# Mutations in a nanobody modelled against a bacterial SinR family protein

Target, a SinR family protein (possibly a single domain of it): MAVYIISYDLNKQKNYPALYDAIKSAGTNWCHPMDSTWLVVSSATSSVIRDHIARAMDKDDSLLVCKVAKGDSAWRGLSQQVSDWLKANL

Starting nanobody, numbered sequentially along the chain: EVQLVESGGGLVQAGESLRLSCAASGSTSSIRLVGWYRQPPGKQREGVAAIDSSGETDYAESVKGRFAISKANAKNTVYLQMNSLRPEDTAVYYCKVWSDVADYWGQGTQVTVSS

The two are predicted to dock like this:
Amino acid sequence: MAVYIISYDLNKQKNYPALYDAIKSAGTNWCHPMDSTWLVVSSATSSVIRDHIARAMDKDDSLLVCKVAKGDSAWRGLSQQVSDWLKANL
Amino acid sequence: EVQLVESGGGLVQAGESLRLSCAASGSTSSIRLVGWYRQPPGKQREGVAAIDSSGETDYAESVKGRFAISKANAKNTVYLQMNSLRPEDTAVYYCKVWSDVADYWGQGTQVTVSS
């Protein structure tokens, strides 16, 4: 299992619930700390995760998926629930 | 955590309007997206409308042009204005919040549209 950071830019008139459902189903655990940034725990590769999420996106939307190295993370201005999630998973 | 209270449901005649409210409390700064779902009698729950933190909206085709979702950020409240109601809009309407680490559902409010 690895942790992936996911970031996107969407055009207007998107089906946000379908995108959210796709991101959550790309992994076994998820966190949505900022409007267009998610973290997911998954055994899949970054390209598999990208293709899965992209099915819920328009072709002119942007998507980035990167594997996160554990043991060196810092954050500020995030909720306590997000902070707890990050401590548990990064 | 986020707590949700729906209100504004009731019995109305076809062609009339209702406005549903979903008031959120608790960790409201963690809310990413708010939406309305409905469950018609004997059918599965279906999406109706959603609004994100920037105010962008999304609608099911069956309600486009008749329903409008909006928010009042100062009150942590999302509204569903339902115009030109039809008997097929009869359902229990649920507020859903997508949050940073969890999703939350309201208890539901009944809307009944008689002919």

All structures and outcomes below are computational predictions of binding, and none was measured.

## Trial 1: L33R

The L33R mutation in CDR1 scored far below the starting design, which remained the baseline. The nanobody's Leu33 had packed against Tyr16, Pro17 and Tyr20, a cluster of rings on a target helix. With arginine there, the complex could not be modelled reliably, so no new contacts could be assigned. A long, charged side chain probably fitted poorly on a surface suited to a compact hydrophobic one.

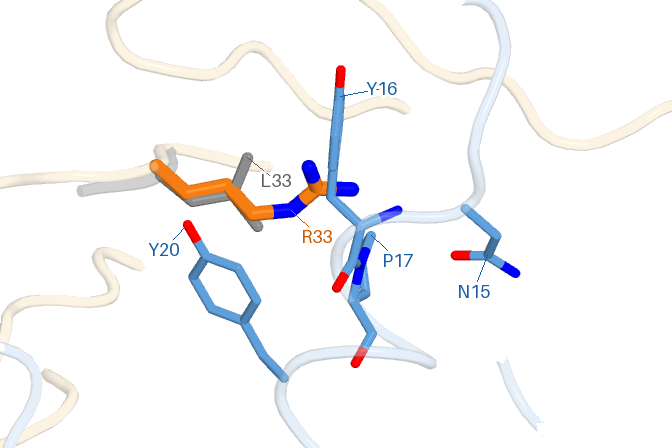
L33R overlaid on the earlier design's pose near Tyr16, Pro17 and Tyr20, with the old side chain in gray, the new one in orange and target residues in blue. The close-ups each come from a single predicted structure, whose polar contacts are dashed; the text follows the consensus of the predictions, so the two can differ.

## Trial 2: D58S

D58S, in CDR2, scored level with the baseline and was not kept. Asp58 had rested against Asn15 in a target loop, whereas the smaller, neutral serine only grazed the target's Pro17. Neither the charge nor the Asn15 contact appeared to contribute much.

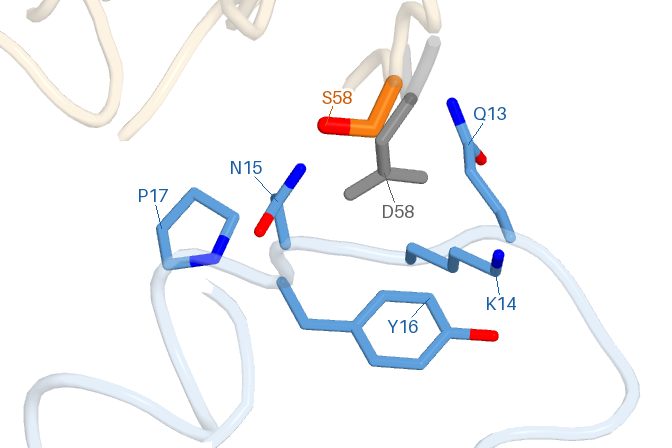
D58S beside the target segment from Gln13 to Pro17.

## Trial 3: V101M

With V101M in CDR3, the modelled interaction got stronger, and this variant became the baseline. Val101 had packed against Gln81, Val82 and Trp85 on a target helix. Methionine kept those contacts and also reached Cys31 on a target strand, suggesting that its longer, flexible side chain filled this largely nonpolar site more completely.

Elsewhere, the nanobody's Lys96 no longer lay near the like-charged target Lys24, which may also have helped. Its Glu56 gained contact with the target's Lys14, and its Ala50 lost contact with Pro17.

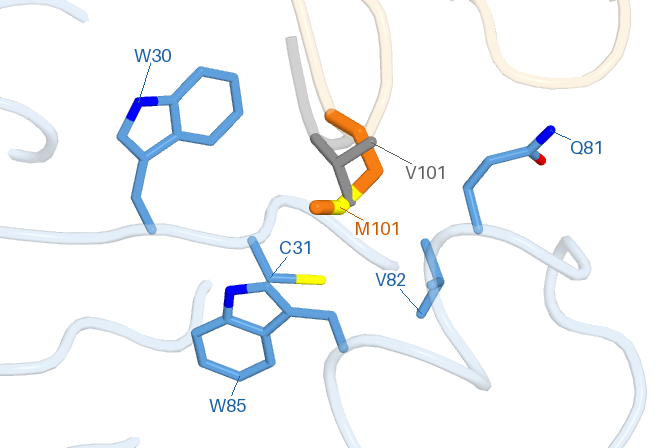
V101M among target residues Trp30, Cys31, Gln81, Val82 and Trp85.

## Trial 4: A102L

A102L produced a predicted loss, and alanine was retained. This CDR3 residue made only marginal contact with the target's Trp30, whether it was alanine or leucine. The added hydrophobic bulk thus found no new packing, although the contacts did not explain why it was penalized.

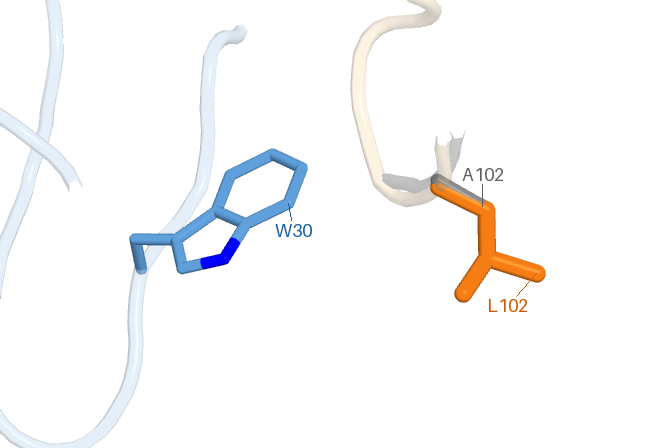
A102L next to the target's Trp30.

## Trial 5: D52E

The CDR2 mutation D52E scored above the baseline and was carried forward with V101M. Asp52 had packed against the target's Tyr16 and hydrogen-bonded to it. Glutamate, longer by one methylene group, kept the packing but lost the hydrogen bond and came near the target's negatively charged Asp35.

Those changes alone would not suggest a gain. However, the nanobody's Glu56 now formed a hydrogen bond to Tyr16, and its Ala50 regained contact with Pro17. The benefit may therefore have come from the way the surrounding loop settled against the target.

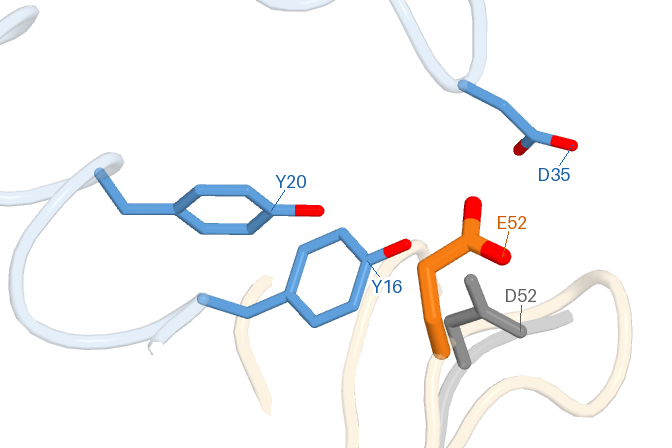
D52E with target residues Tyr16, Tyr20 and Asp35.

## Trial 6: D103N

D103N in CDR3 caused a large predicted loss and was rejected. Asp103 had formed a salt bridge with Lys24 on a target helix. Asparagine, similar in size but uncharged, only brushed the target's Lys24 and Trp30, and the nanobody's Lys96 again lay close to Lys24.

A new salt bridge between the nanobody's Arg32 and the target's Asp35 did not compensate. Because the mutation changed charge while largely preserving shape, the negative charge was probably what mattered, both pairing with Lys24 and offsetting repulsion between the lysines.

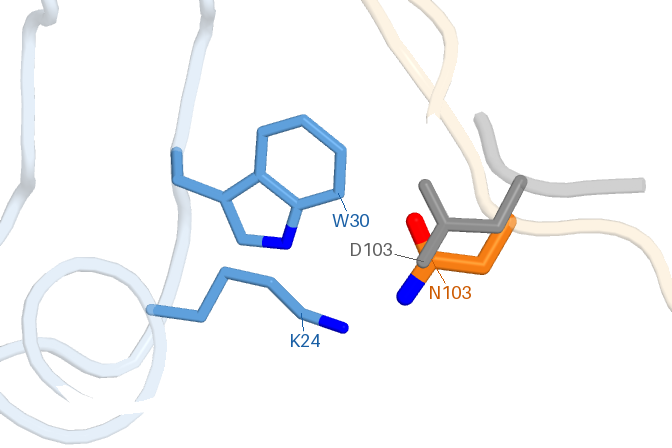
D103N near the target's Lys24 and Trp30.

## Trial 7: A102I

The modelled interaction got weaker with A102I, so the baseline stood. Like alanine, isoleucine made only slight contact with the target's Trp30, and the hydrogen bond from the nanobody's Glu56 to the target's Tyr16 disappeared. Together with the leucine result, this suggested that bulk at position 102 disturbed the CDR3 loop, though the local contacts gave no direct evidence of that.

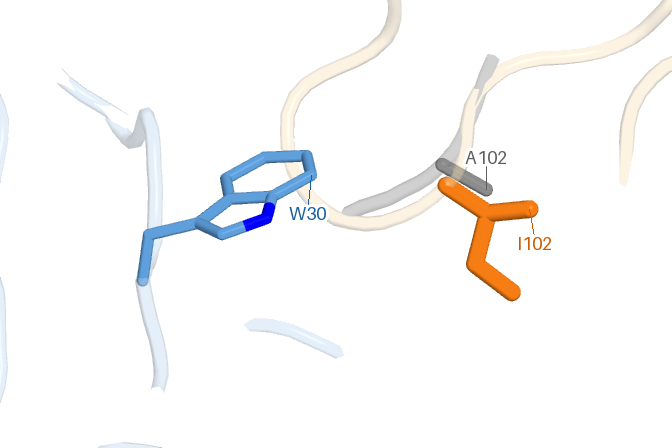
A102I alongside the target's Trp30.

## Trial 8: M101V

M101V, which restored the starting residue, scored below the baseline, and methionine stayed. Valine packed against the target's Gln81 and Val82 but lacked methionine's contacts with Cys31 and Trp85. The nanobody's Arg32 also lost contact with the target's Met34, and Lys96 approached the target's Lys24, while Asp103 gained packing against Trp30. Methionine's advantage therefore held with Glu52 present, consistent with a need for reach at this site.

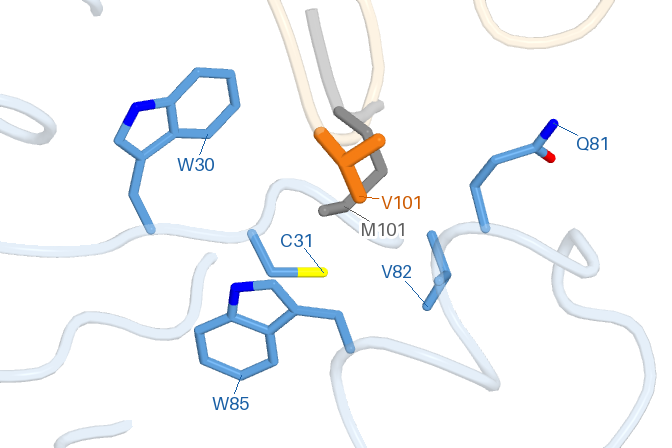
M101V with target residues Cys31, Gln81, Val82 and Trp85.

## Trial 9: M101W

A predicted loss followed M101W, which was discarded. Of methionine's partners on the target, tryptophan retained only Gln81, giving up Cys31, Val82 and Trp85. The nanobody's Arg32 gained a salt bridge with the target's Asp35, but its Lys96 lay near the target's Lys24.

The broad, rigid indole ring apparently could not enter the space that methionine occupied. With both a smaller and a larger residue scoring lower, shape seemed more important here than size alone.

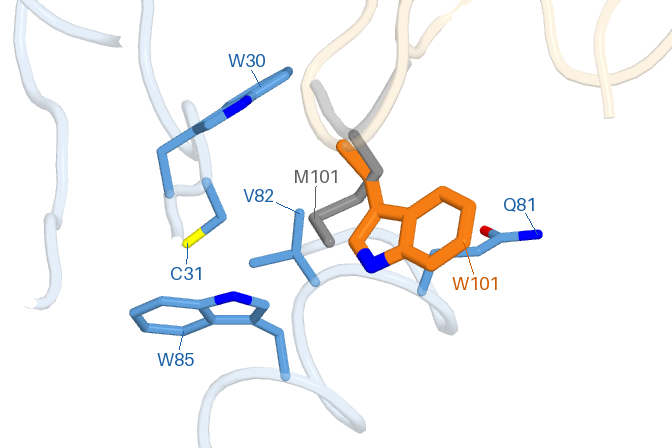
M101W beside target residues Cys31, Gln81, Val82 and Trp85.

## Trial 10: D58W

D58W left the modelled interaction essentially unchanged and was not adopted. In this baseline Asp58 packed against the target's Lys14, and tryptophan extended the contact to Asn15 and Pro17.

Other changes were mixed. The nanobody's Arg32 paired with the target's Asp35, and its Glu52 moved clear of Asp35 and hydrogen-bonded to Tyr20. Against that, its Glu56 lost the bond to the target's Tyr16, and its Lys96 neared Lys24. As serine had also been neutral, position 58 appeared tolerant, and extra contact there brought no net benefit.

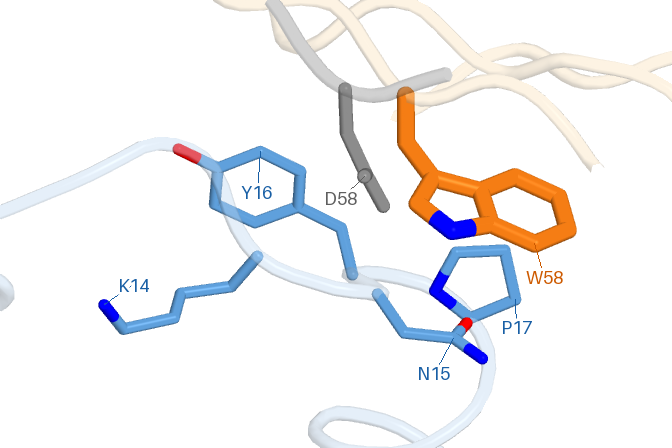
D58W along the target's Lys14, Asn15, Tyr16 and Pro17.

## Trial 11: L33Y

L33Y scored far below the baseline, and leucine was kept. Tyrosine packed against the same target residues as leucine: Tyr16, Pro17 and Tyr20. In CDR2, however, Ala50 lost contact with the target's Pro17, and Glu52 replaced Glu56 as the hydrogen-bond partner of Tyr16. These shifts did not fully account for so large a drop, but the larger ring may have crowded the site and displaced its neighbors.

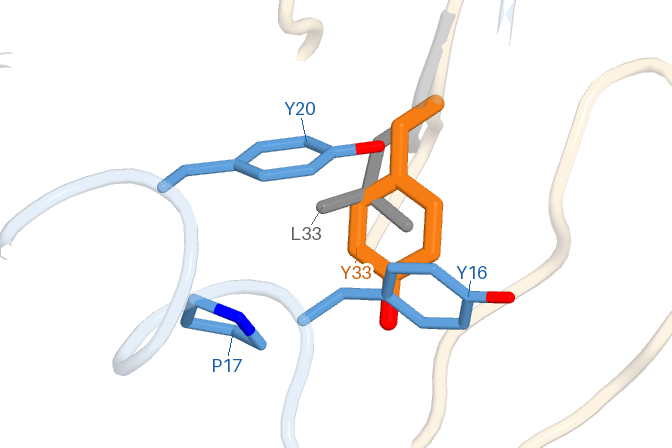
L33Y against the target's Tyr16, Pro17 and Tyr20.

## Trial 12: S54A

The CDR2 mutation S54A gave neither a predicted gain nor a loss, and the baseline was unchanged. Neither serine nor alanine made persistent contact with the target, so the hydroxyl appeared dispensable. The hydrogen bond between the nanobody's Glu56 and the target's Tyr16 was lost without evident cost, suggesting that this bond was not decisive by itself.

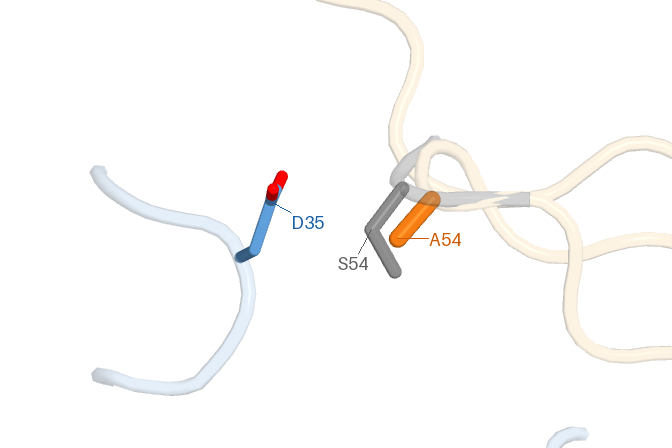
S54A shown with the target's Asp35.

## Trial 13: L33F

With L33F, the modelled interaction got much weaker, and the mutation was dropped. Leucine's packing on the target's Tyr16, Pro17 and Tyr20 gave way to a complex too uncertain to interpret. Phenylalanine is hydrophobic and lacks tyrosine's hydroxyl, so polarity alone could not explain the losses at this position. Arginine, tyrosine and phenylalanine are all larger than leucine, making limited space the simplest shared explanation.

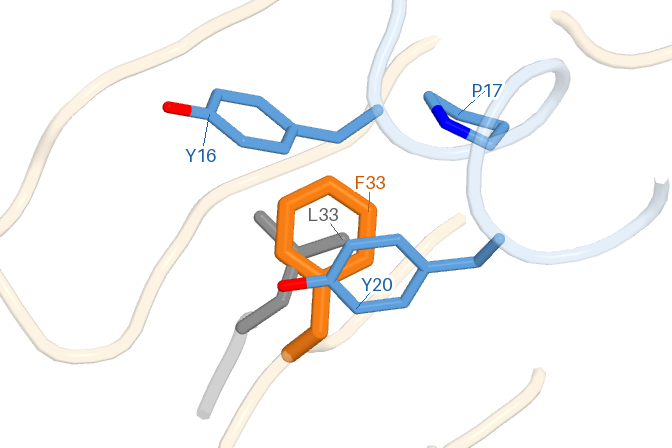
L33F near the target's Tyr16, Pro17 and Tyr20.

## Trial 14: R32N

R32N in CDR1 led to a large predicted loss and was not retained. Arg32 had packed against the target's Tyr20, His32 and Met34 and hydrogen-bonded to the backbone of His32 and Pro33. Asparagine kept the Tyr20 and His32 contacts and added a bond to the His32 side chain, but no longer engaged Pro33 or Met34.

The nanobody's Lys96 gained a salt bridge with the target's Asp21, while like charges came together between Lys96 and the target's Lys24, and between the nanobody's Asp103 and Asp21. Arginine's length and multiple hydrogen-bond donors probably let it span the target loop in a way asparagine could not.

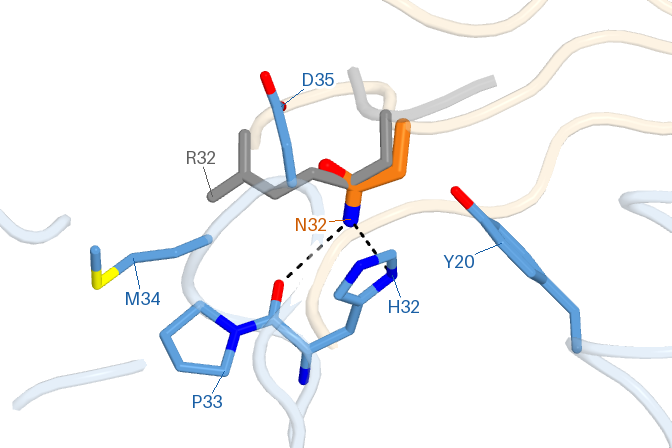
R32N with the target's Tyr20 and the loop from His32 to Asp35.

## Trial 15: A50K

A50K, in CDR2, scored below the baseline and was set aside. Lysine packed against the target's Pro17 as alanine had, but the nanobody's Leu33 lost contact with the target's Tyr16. Glu52 took over the Tyr16 hydrogen bond from Glu56 and no longer lay near the target's Asp35. The long, charged side chain found no acidic partner on the target and may have disrupted the packing around Leu33.

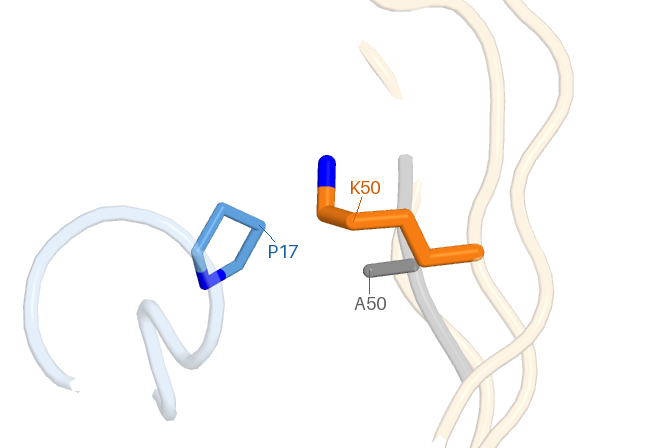
A50K next to the target's Pro17.

## Trial 16: A102G

A102G scored about the same as the baseline, so alanine remained. Glycine made the same glancing contact with the target's Trp30, and no other contacts changed. Removing the methyl group was tolerated where enlarging it had not been, suggesting that position 102 mainly needed to stay small.

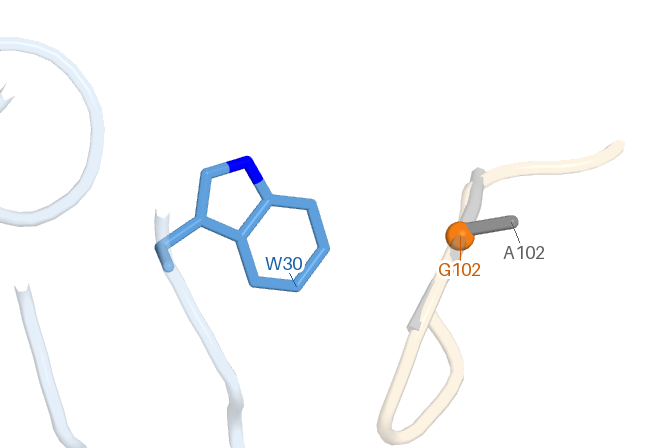
A102G beside the target's Trp30.

## Trial 17: E56D

E56D in CDR2 yielded a predicted gain and became the new baseline. Glu56 had packed against the target's Lys14 and Tyr16 and hydrogen-bonded to Tyr16. Aspartate preserved these interactions and added a salt bridge with Lys14. Since both residues carry the same charge, the gain probably reflected geometry, with the shorter side chain placing its carboxylate within reach of both partners.

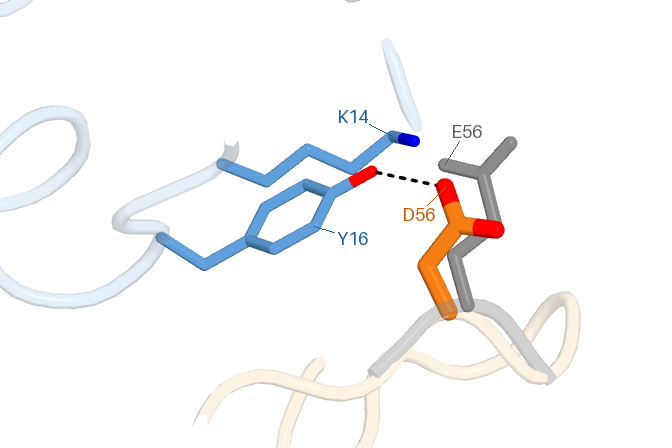
E56D with the target's Lys14 and Tyr16.

## Final design: V101M, D52E and E56D

The best design combined these three mutations. It scored far above the starting nanobody, and its interface was predicted with confidence.

Final sequence: EVQLVESGGGLVQAGESLRLSCAASGSTSSIRLVGWYRQPPGKQREGVAAIESSGDTDYAESVKGRFAISKANAKNTVYLQMNSLRPEDTAVYYCKVWSDMADYWGQGTQVTVSS

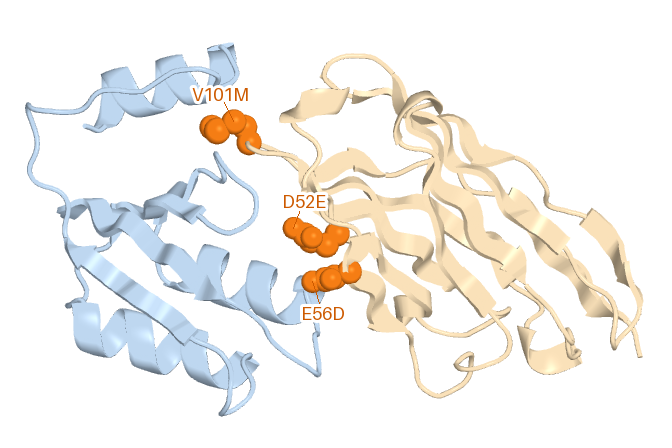
The final complex, with the target in pale blue, the nanobody in pale orange and side chains that differ from the start as orange spheres.

## What the predictions favor for this target

The predictions favored closely fitted hydrophobic side chains at two sites. The target's Tyr16, Pro17 and Tyr20 were best matched by leucine at nanobody position 33, with a small alanine at 50. The site formed by the target's Cys31, Gln81, Val82 and Trp85 preferred a long, flexible methionine at 101.

Polar contacts called for the right charge and length: arginine at nanobody position 32 for the backbone of the target's His32 and Pro33, aspartate at 103 for Lys24, and aspartate at 56 for Lys14 and Tyr16. Glutamate was preferred to aspartate at 52, possibly indirectly. The nanobody's Trp98 packed on the target's Pro17 and Tyr20, and its Asp100 hydrogen-bonded to His32 and Ser79, but neither was mutated, so their importance remained untested.

Nanobody positions 54 and 58 tolerated the substitutions tried. The predictions argued against aromatic residues or arginine at 33, lysine at 50, valine or tryptophan at 101, bulky residues at 102, and exchanging the charged side chains at 32 or 103 for asparagine.